A tyrosine beside an aspartate-bearing loop marked one edge of this largely helical site on a STAS domain-containing protein from Burkholderiales. All structures and binding outcomes here were computed, with no measured affinities behind them.

Target: MYQPSTSLTFANARPALEAGLRAIAQGERAFDFGATTTVDSSAVAVLLAWQRAAKERGGSLVLHNLPANLASLLSLYDVAPLLETAPARADLPHH

Starting 91-residue minibinder: VKKELKKHLRQLLKNAKKFFKEYKKAKKNGSDSGSISFLSMMLEDSEYLYERFKRKFKRLRAASEEEDEEEEELEELIEEFESFLREIKKA

Predicted structure:
Amino acid sequence: MYQPSTSLTFANARPALEAGLRAIAQGERAFDFGATTTVDSSAVAVLLAWQRAAKERGGSLVLHNLPANLASLLSLYDVAPLLETAPARADLPHH
Amino acid sequence: VKKELKKHLRQLLKNAKKFFKEYKKAKKNGSDSGSISFLSMMLEDSEYLYERFKRKFKRLRAASEEEDEEEEELEELIEEFESFLREIKKA
Repeated sequence: MYQPSTSLTFANARPALEAGLRAIAQGERAFDFGATTTVDSSAVAVLLAWQRAAKERGGSLVLHNLPANLASLLSLYDVAPLLETAPARADLPHH
Repeated sequence: VKKELKKHLRQLLKNAKKFFKEYKKAKKNGSDSGSISFLSMMLEDSEYLYERFKRKFKRLRAASEEEDEEEEELEELIEEFESFLREIKKA
């Protein structure tokens, strides 16, 4: 599972995009945002680029541990329906 | 809600303008194709996000029969974004 960094903003959009694209090219589809705390509109742009790359390869991303600030941005731009989020792990109750 | 829309549209425009500034510099300097591709992609996504934002704003405005100051400020930002998009298409 690929894990984006703590920041996903204009300042690091290029290295973030490239790292995620490499993970997708290697077959990763589950992205864990558990460490991500700082986002802006560039995060959404990078996410869309990642999703396009996954779709081009016959897959789709699943977003794990989506932070509330990023979820709000996805809702704001009306792109949440274009992205799949992992449900809470109800089948693993000790977490 | 209209305050949050205004804040995030302003952020989107600010970041898109920064991407475009770097795009123009990269083209002028003959930067590598990876830099051009990245910047082009960010600009395309910024425009896509703007178009989705615009549709959401139109729905909110249609649901409200009263204009207020926040709505007018949003419309001014939308015009600024439209002007920016015309500028990119000329470049």

The binder faced the target with its first two helices. Each step modified the template, meaning the best design so far. Residues are the binder's unless marked as the target's.

Step 1 made Q11K, L49S and R52F. Q11 had hydrogen-bonded to target S41, L49 had rested on target V44, A45, L48 and Y77, and R52 had paired with target D78. Predicted affinity decreased sharply. No reliable binding arrangement emerged, perhaps because a hydrophobic anchor and a salt bridge vanished together.

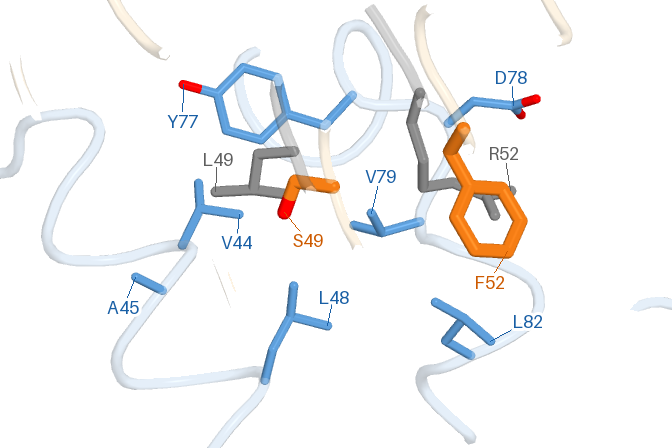
L49S and R52F near target V44, A45, L48, Y77 and D78, with old side chains gray, new ones orange and target residues blue. Only one of the repeated predictions is pictured each time, with dashes for its possible hydrogen bonds; the text goes by what most predictions agree on, which may be fewer bonds.

Step 2 brought F19Y, D45E and L49I. F19 had touched target F10, D45 had formed a salt bridge with target R52, and L49 had covered the hydrophobic patch. The set was predicted to boost binding and became the template. Y19 added a hydrogen bond to target S42, E45 kept the bridge while reaching target A49, and I49 retained leucine's partners. The added reach plausibly helped, though no change was isolated.

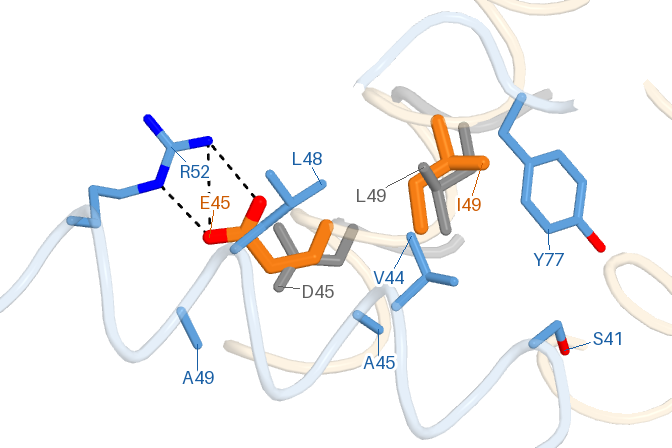
L49I and D45E with target V44, A45, L48, A49, R52 and Y77.

Step 3 paired L5Q, at a contact with target L76, with Q11E, at a contact with target D40 and S41. The modelled interaction got stronger, and both were kept. The partners stayed the same and E11 now sat near a like charge, target D40, so the contacts did not explain the gain.

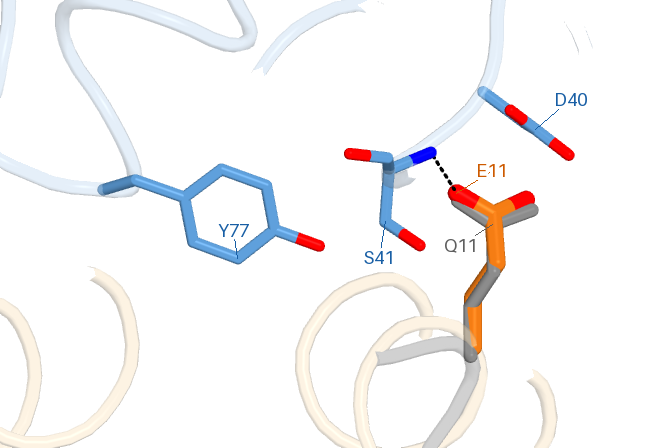
Q11E beside target D40, S41 and Y77.

In step 4 came Q5N, N15H and I49R. Q5 had touched target L76, N15 had hydrogen-bonded to target D40 and S41, and I49 had occupied the hydrophobic patch. Predicted affinity fell steeply. H15 lost the bond to target D40, while R49 found the backbone of target S41 but left target L48. A charge among those nonpolar side chains was probably costly.

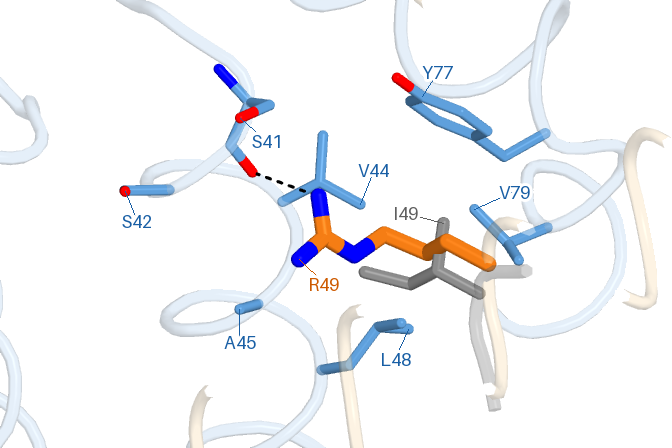
I49R among target S41, V44, A45, L48 and Y77.

Step 5 tried K18L, S35K and E45M, where the old residues had contacted target F10, R14 and R52, respectively. Predicted binding held level, and the template stayed. K35 lost serine's hydrogen bond. M45 kept the packing on target A45, L48 and A49, while E44 took over the salt bridge to target R52, possibly compensating.

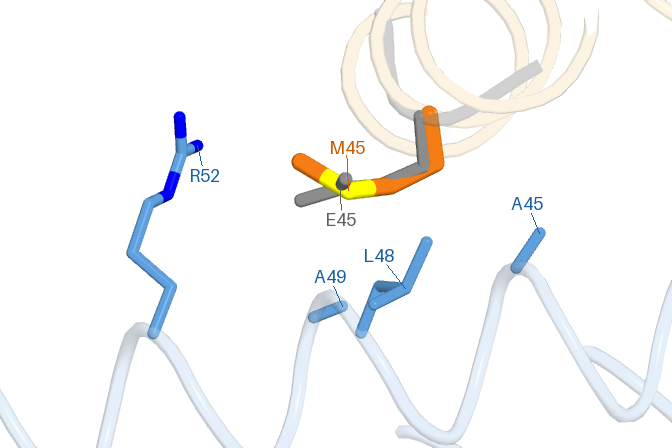
E45M with target A45, L48, A49 and R52.

Step 6 combined N15F, S35K and K58L. N15 had touched target F10 and bonded to target D40 and S41, S35 had bonded to target R14, and K58 had no lasting partner. Predicted affinity increased, and all three were carried forward. F15 lay against target F10, D40 and S41, and E11 gained another hydrogen bond to target S41. With K35 and L58 contributing little or no contact, the ring's coverage seemed the likeliest reason.

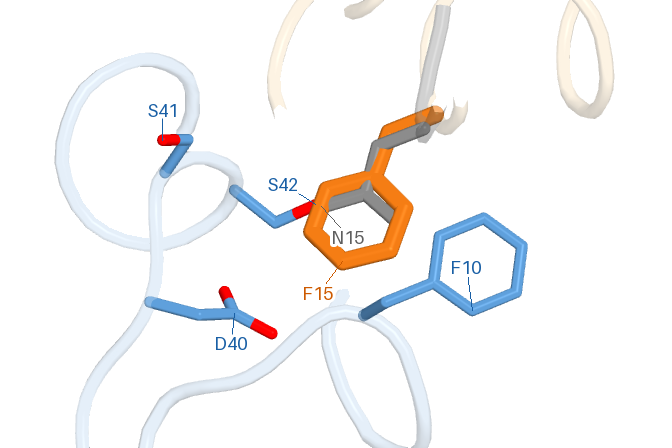
N15F against target F10, D40, S41 and S42.

Step 7 introduced G34S and E70L. G34 had grazed target R14 and E18, and E70 had no steady contact. The modelled interaction was essentially unchanged, so neither was adopted. S34 bonded to target R14, apparently for little return.

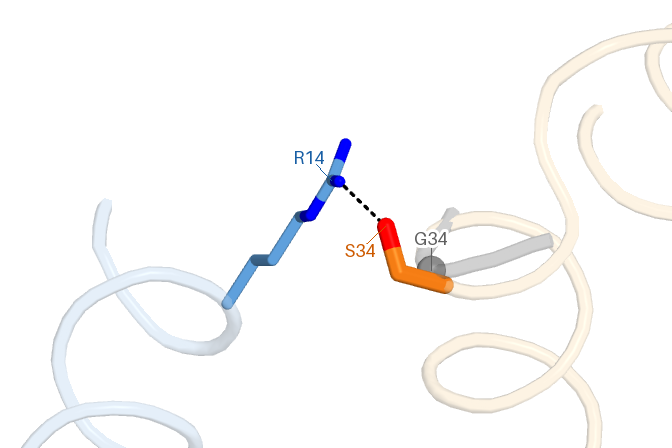
G34S next to target R14.

Step 8 made F38M, M41Y and R52Y. F38 had covered target A13, R14 and L17, M41 had touched target L17 and L21, and R52 had gripped target D78. Together they were predicted to diminish binding greatly. The binder shifted, with M38 leaving target L17, Y41 bonding to target R52, and Y52 keeping only target V79 and L82. Losing holds at both ends of the site likely unseated it.

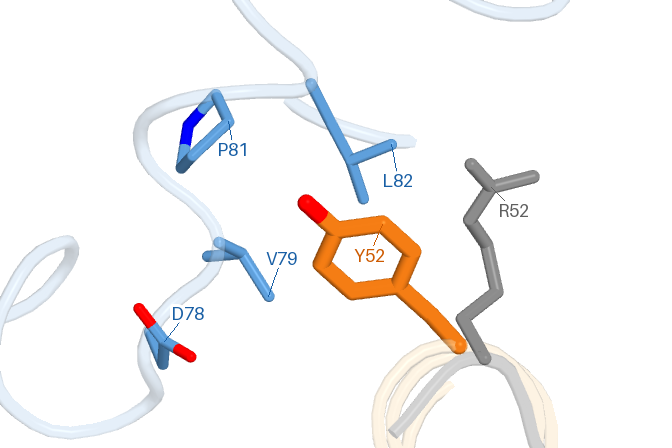
R52Y near target D78, V79, P81 and L82, with the old binder superimposed on the new pose.

For step 9, the changes were E11K, Y19V and F38Y. E11 and Y19 had hydrogen-bonded to target S41 and S42, respectively, and F38 had lain across target A13, R14 and L17. The modelled interaction got much weaker. Y38 kept its partners and added a bond to the target R14 backbone, but K11 and V19 scarcely reached the target. Their lost contacts probably outweighed the new bond.

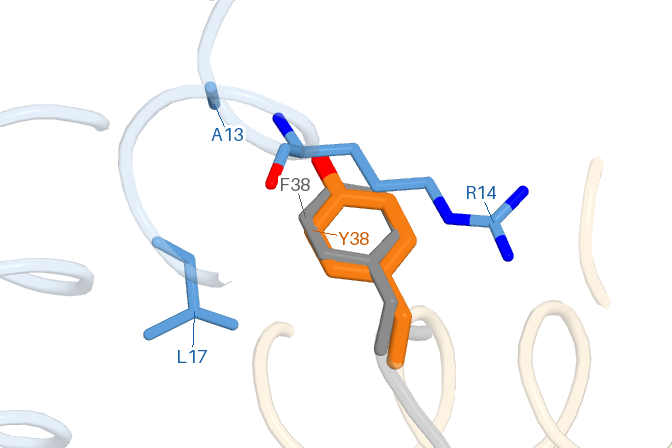
F38Y beside target A13, R14 and L17.

Step 10 tested H8F, E11P and E45N. H8 had nestled against target L73, L76 and Y77, E11 had bonded to target S41, and E45 had paired with target R52. A large decrease in predicted affinity followed. F8 lost target L73 and the backbone bond to target Y77, P11 made only glancing contact, and N45 reduced the salt bridge to a hydrogen bond. Proline may also have distorted the first helix.

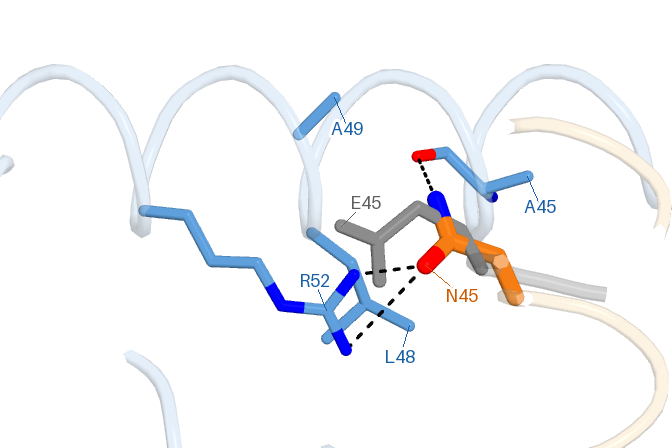
E45N with target A45, L48, A49 and R52.

Step 11 involved H8W, M42T and F53Q. H8 and F53 had both touched target L76 and Y77, while M42 had spanned target S42, A45 and V46. Predicted binding weakened greatly. W8 kept the packing without the backbone bond, T42 lost steady contact, and Q53 traded packing on target L76 for a hydrogen bond. Thinner hydrophobic coverage was a plausible cause.

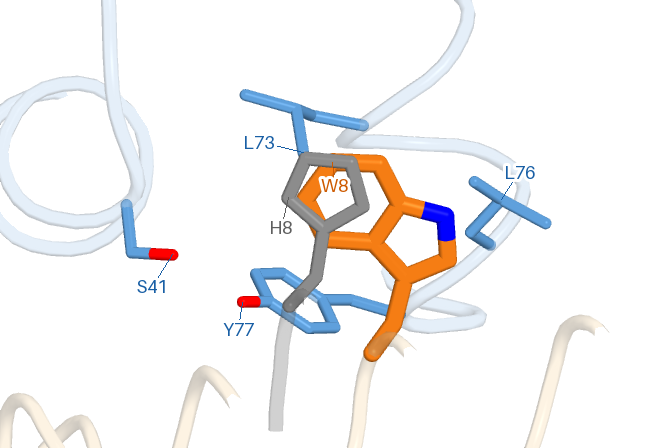
H8W among target S41, L73, L76 and Y77.

Step 12 returned to G34S, at the glancing contact with target R14 and E18, alongside E82D, which lay outside the interface. Predicted affinity hardly moved, and the template stood. S34 again bonded to target R14, suggesting that this bond was worth little.

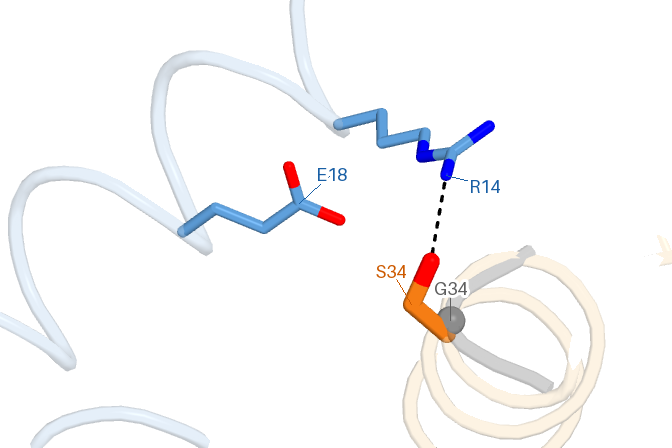
G34S near target R14 and E18.

Step 13 joined G34S to H8G and E11G, removing side chains that had met target L73, L76 and Y77 and target S41, respectively. The modelled interaction got weaker. G8 kept only its backbone bond to target Y77, G11 barely reached target S41, and S34 bonded to target R14 as D32 lost its salt bridge there. Lost contacts and glycine's poor helix propensity could both have contributed.

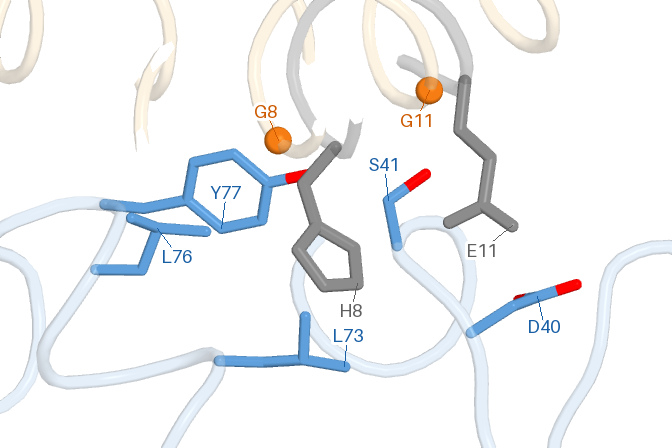
H8G and E11G with target D40, S41, L73, L76 and Y77.

Step 14 applied E4R, F15E and M41F. E4 had brushed target L76, F15 had covered target F10, D40 and S41, and M41 had met target L17 and L21. These were predicted to diminish binding severely. R4 bonded to target S72, and F41 exchanged target L21 for A49. E15 bonded to target S41 and S42 but left target F10, and E11 lost its hold on target S41. A second acid beside target D40 may have been too much.

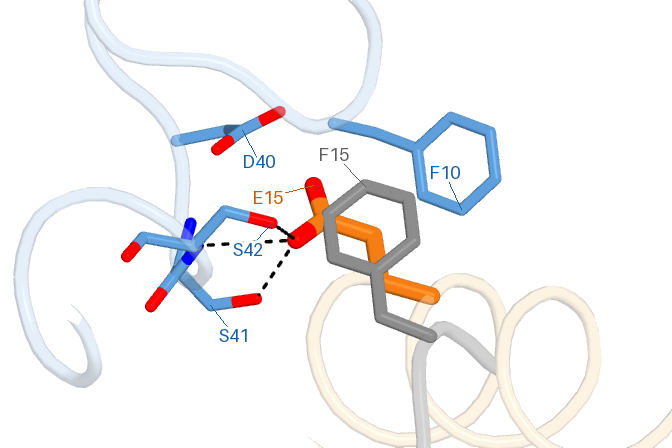
F15E near target F10, D40, S41 and S42.

Step 15 comprised L12Y, F38L and R52Q. L12 had touched target S41 and Y77, F38 target A13, R14 and L17, and R52 target D78, V79 and L82. Predicted affinity dropped a long way. Y12 kept its partners, L38 swapped target A13 for E18, and Q52 retained only target V79. The missing salt bridge to target D78 was again a suspect.

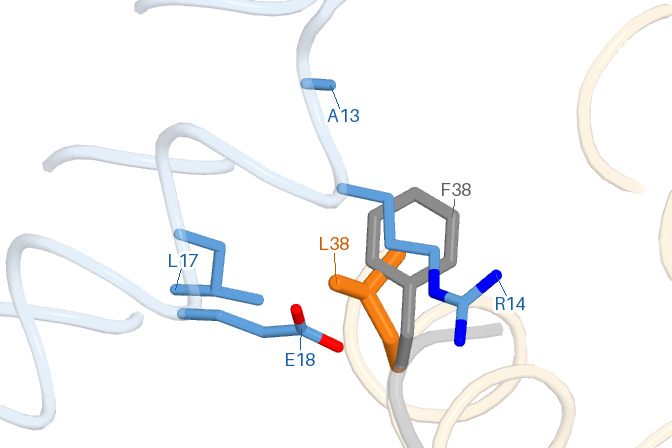
F38L with target A13, R14, L17 and E18.

Step 16 made F15N, Y48F and I88V. F15 had covered target F10, D40 and S41, Y48 had rested on target L48 and L82, and I88 had no steady partner. Predicted binding stayed about the same, as did the template. N15 restored its hydrogen bonds, and F48 kept tyrosine's contacts. Asparagine therefore looked workable too, casting doubt on crediting F15 alone for step 6.

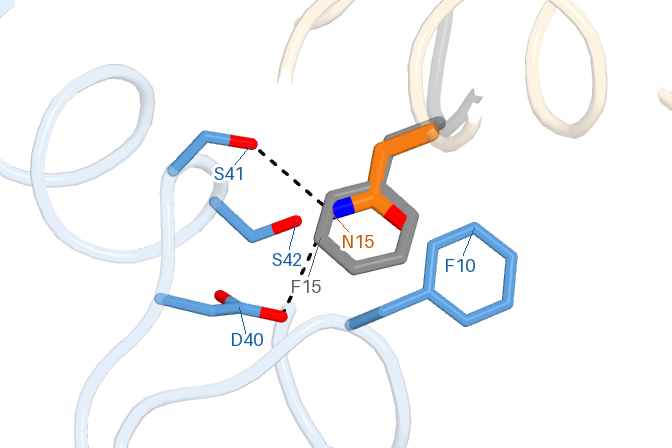
F15N beside target F10, D40, S41 and S42.

Step 17 used E4F, F15V and M42N. E4 had skimmed target L76, F15 had sat by target F10, D40 and S41, and M42 had lain over target S42, A45 and V46. The modelled interaction got far weaker. F4 gained target S72 and L76, but V15 and N42 hardly touched anything, probably lacking the reach or shape to fill their places.

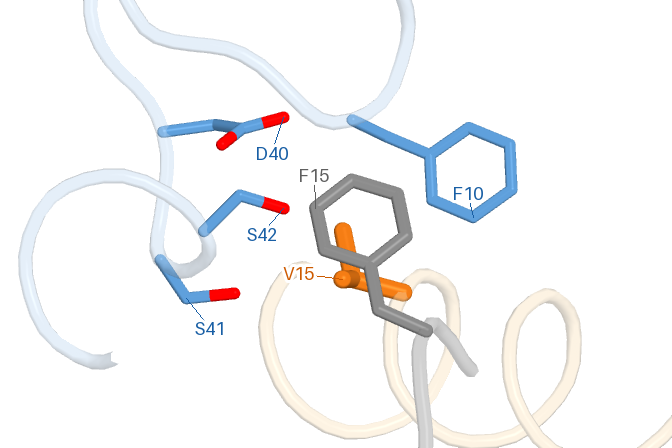
F15V with target F10, D40, S41 and S42.

Step 18 paired R10K, which had no steady contact, with D32S, where the aspartate had formed a salt bridge with target R14. Predicted affinity was about unchanged, and neither was kept. S32 only grazed target R14, so that bridge appeared dispensable.

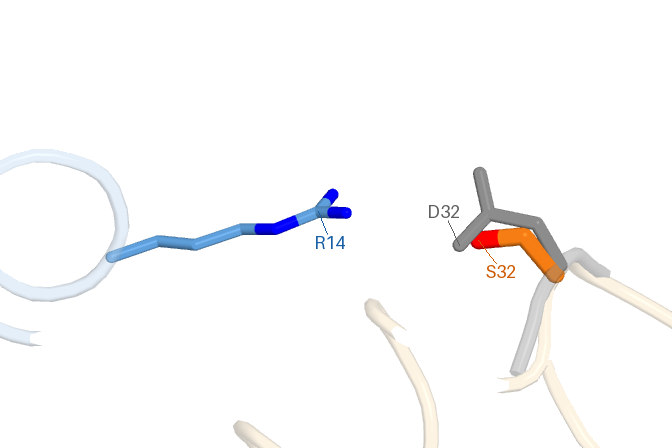
D32S near target R14.

The best design was the step 6 template, carrying L5Q, Q11E, N15F, F19Y, S35K, D45E, L49I and K58L. Its predicted binding was far stronger than the start's, with a confidently modelled interface.

Final sequence: VKKEQKKHLRELLKFAKKYFKEYKKAKKNGSDSGKISFLSMMLEESEYIYERFKRKFLRLRAASEEEDEEEEELEELIEEFESFLREIKKA

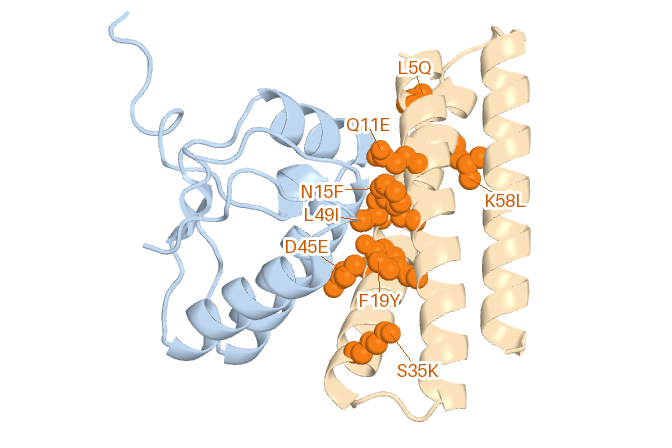
The final complex, with the target pale blue, the binder pale orange and side chains that differ from the start as orange spheres.

Although grouped changes left individual roles uncertain, the predictions favored a hydrophobic center with polar anchors around it. On the second helix, that meant isoleucine or leucine at 49 against target V44, A45, L48 and Y77, methionine at 41 and 42, phenylalanine at 38 and 53, and an aromatic at 48. Arginine at 52 suited target D78, and an acid at 45 or nearby suited target R52.

On the first helix, they favored H8 and L12 against target Y77, glutamate at 11 bonding to target S41, phenylalanine or asparagine at 15, and tyrosine at 19 for target F10 and S42. Polar bonds to target R14 offered little. They disfavored designs with a polar or charged residue at 49, short side chains at 42, lysine, proline or glycine at 11, a second acid beside target D40, or a replacement for the binder's R52.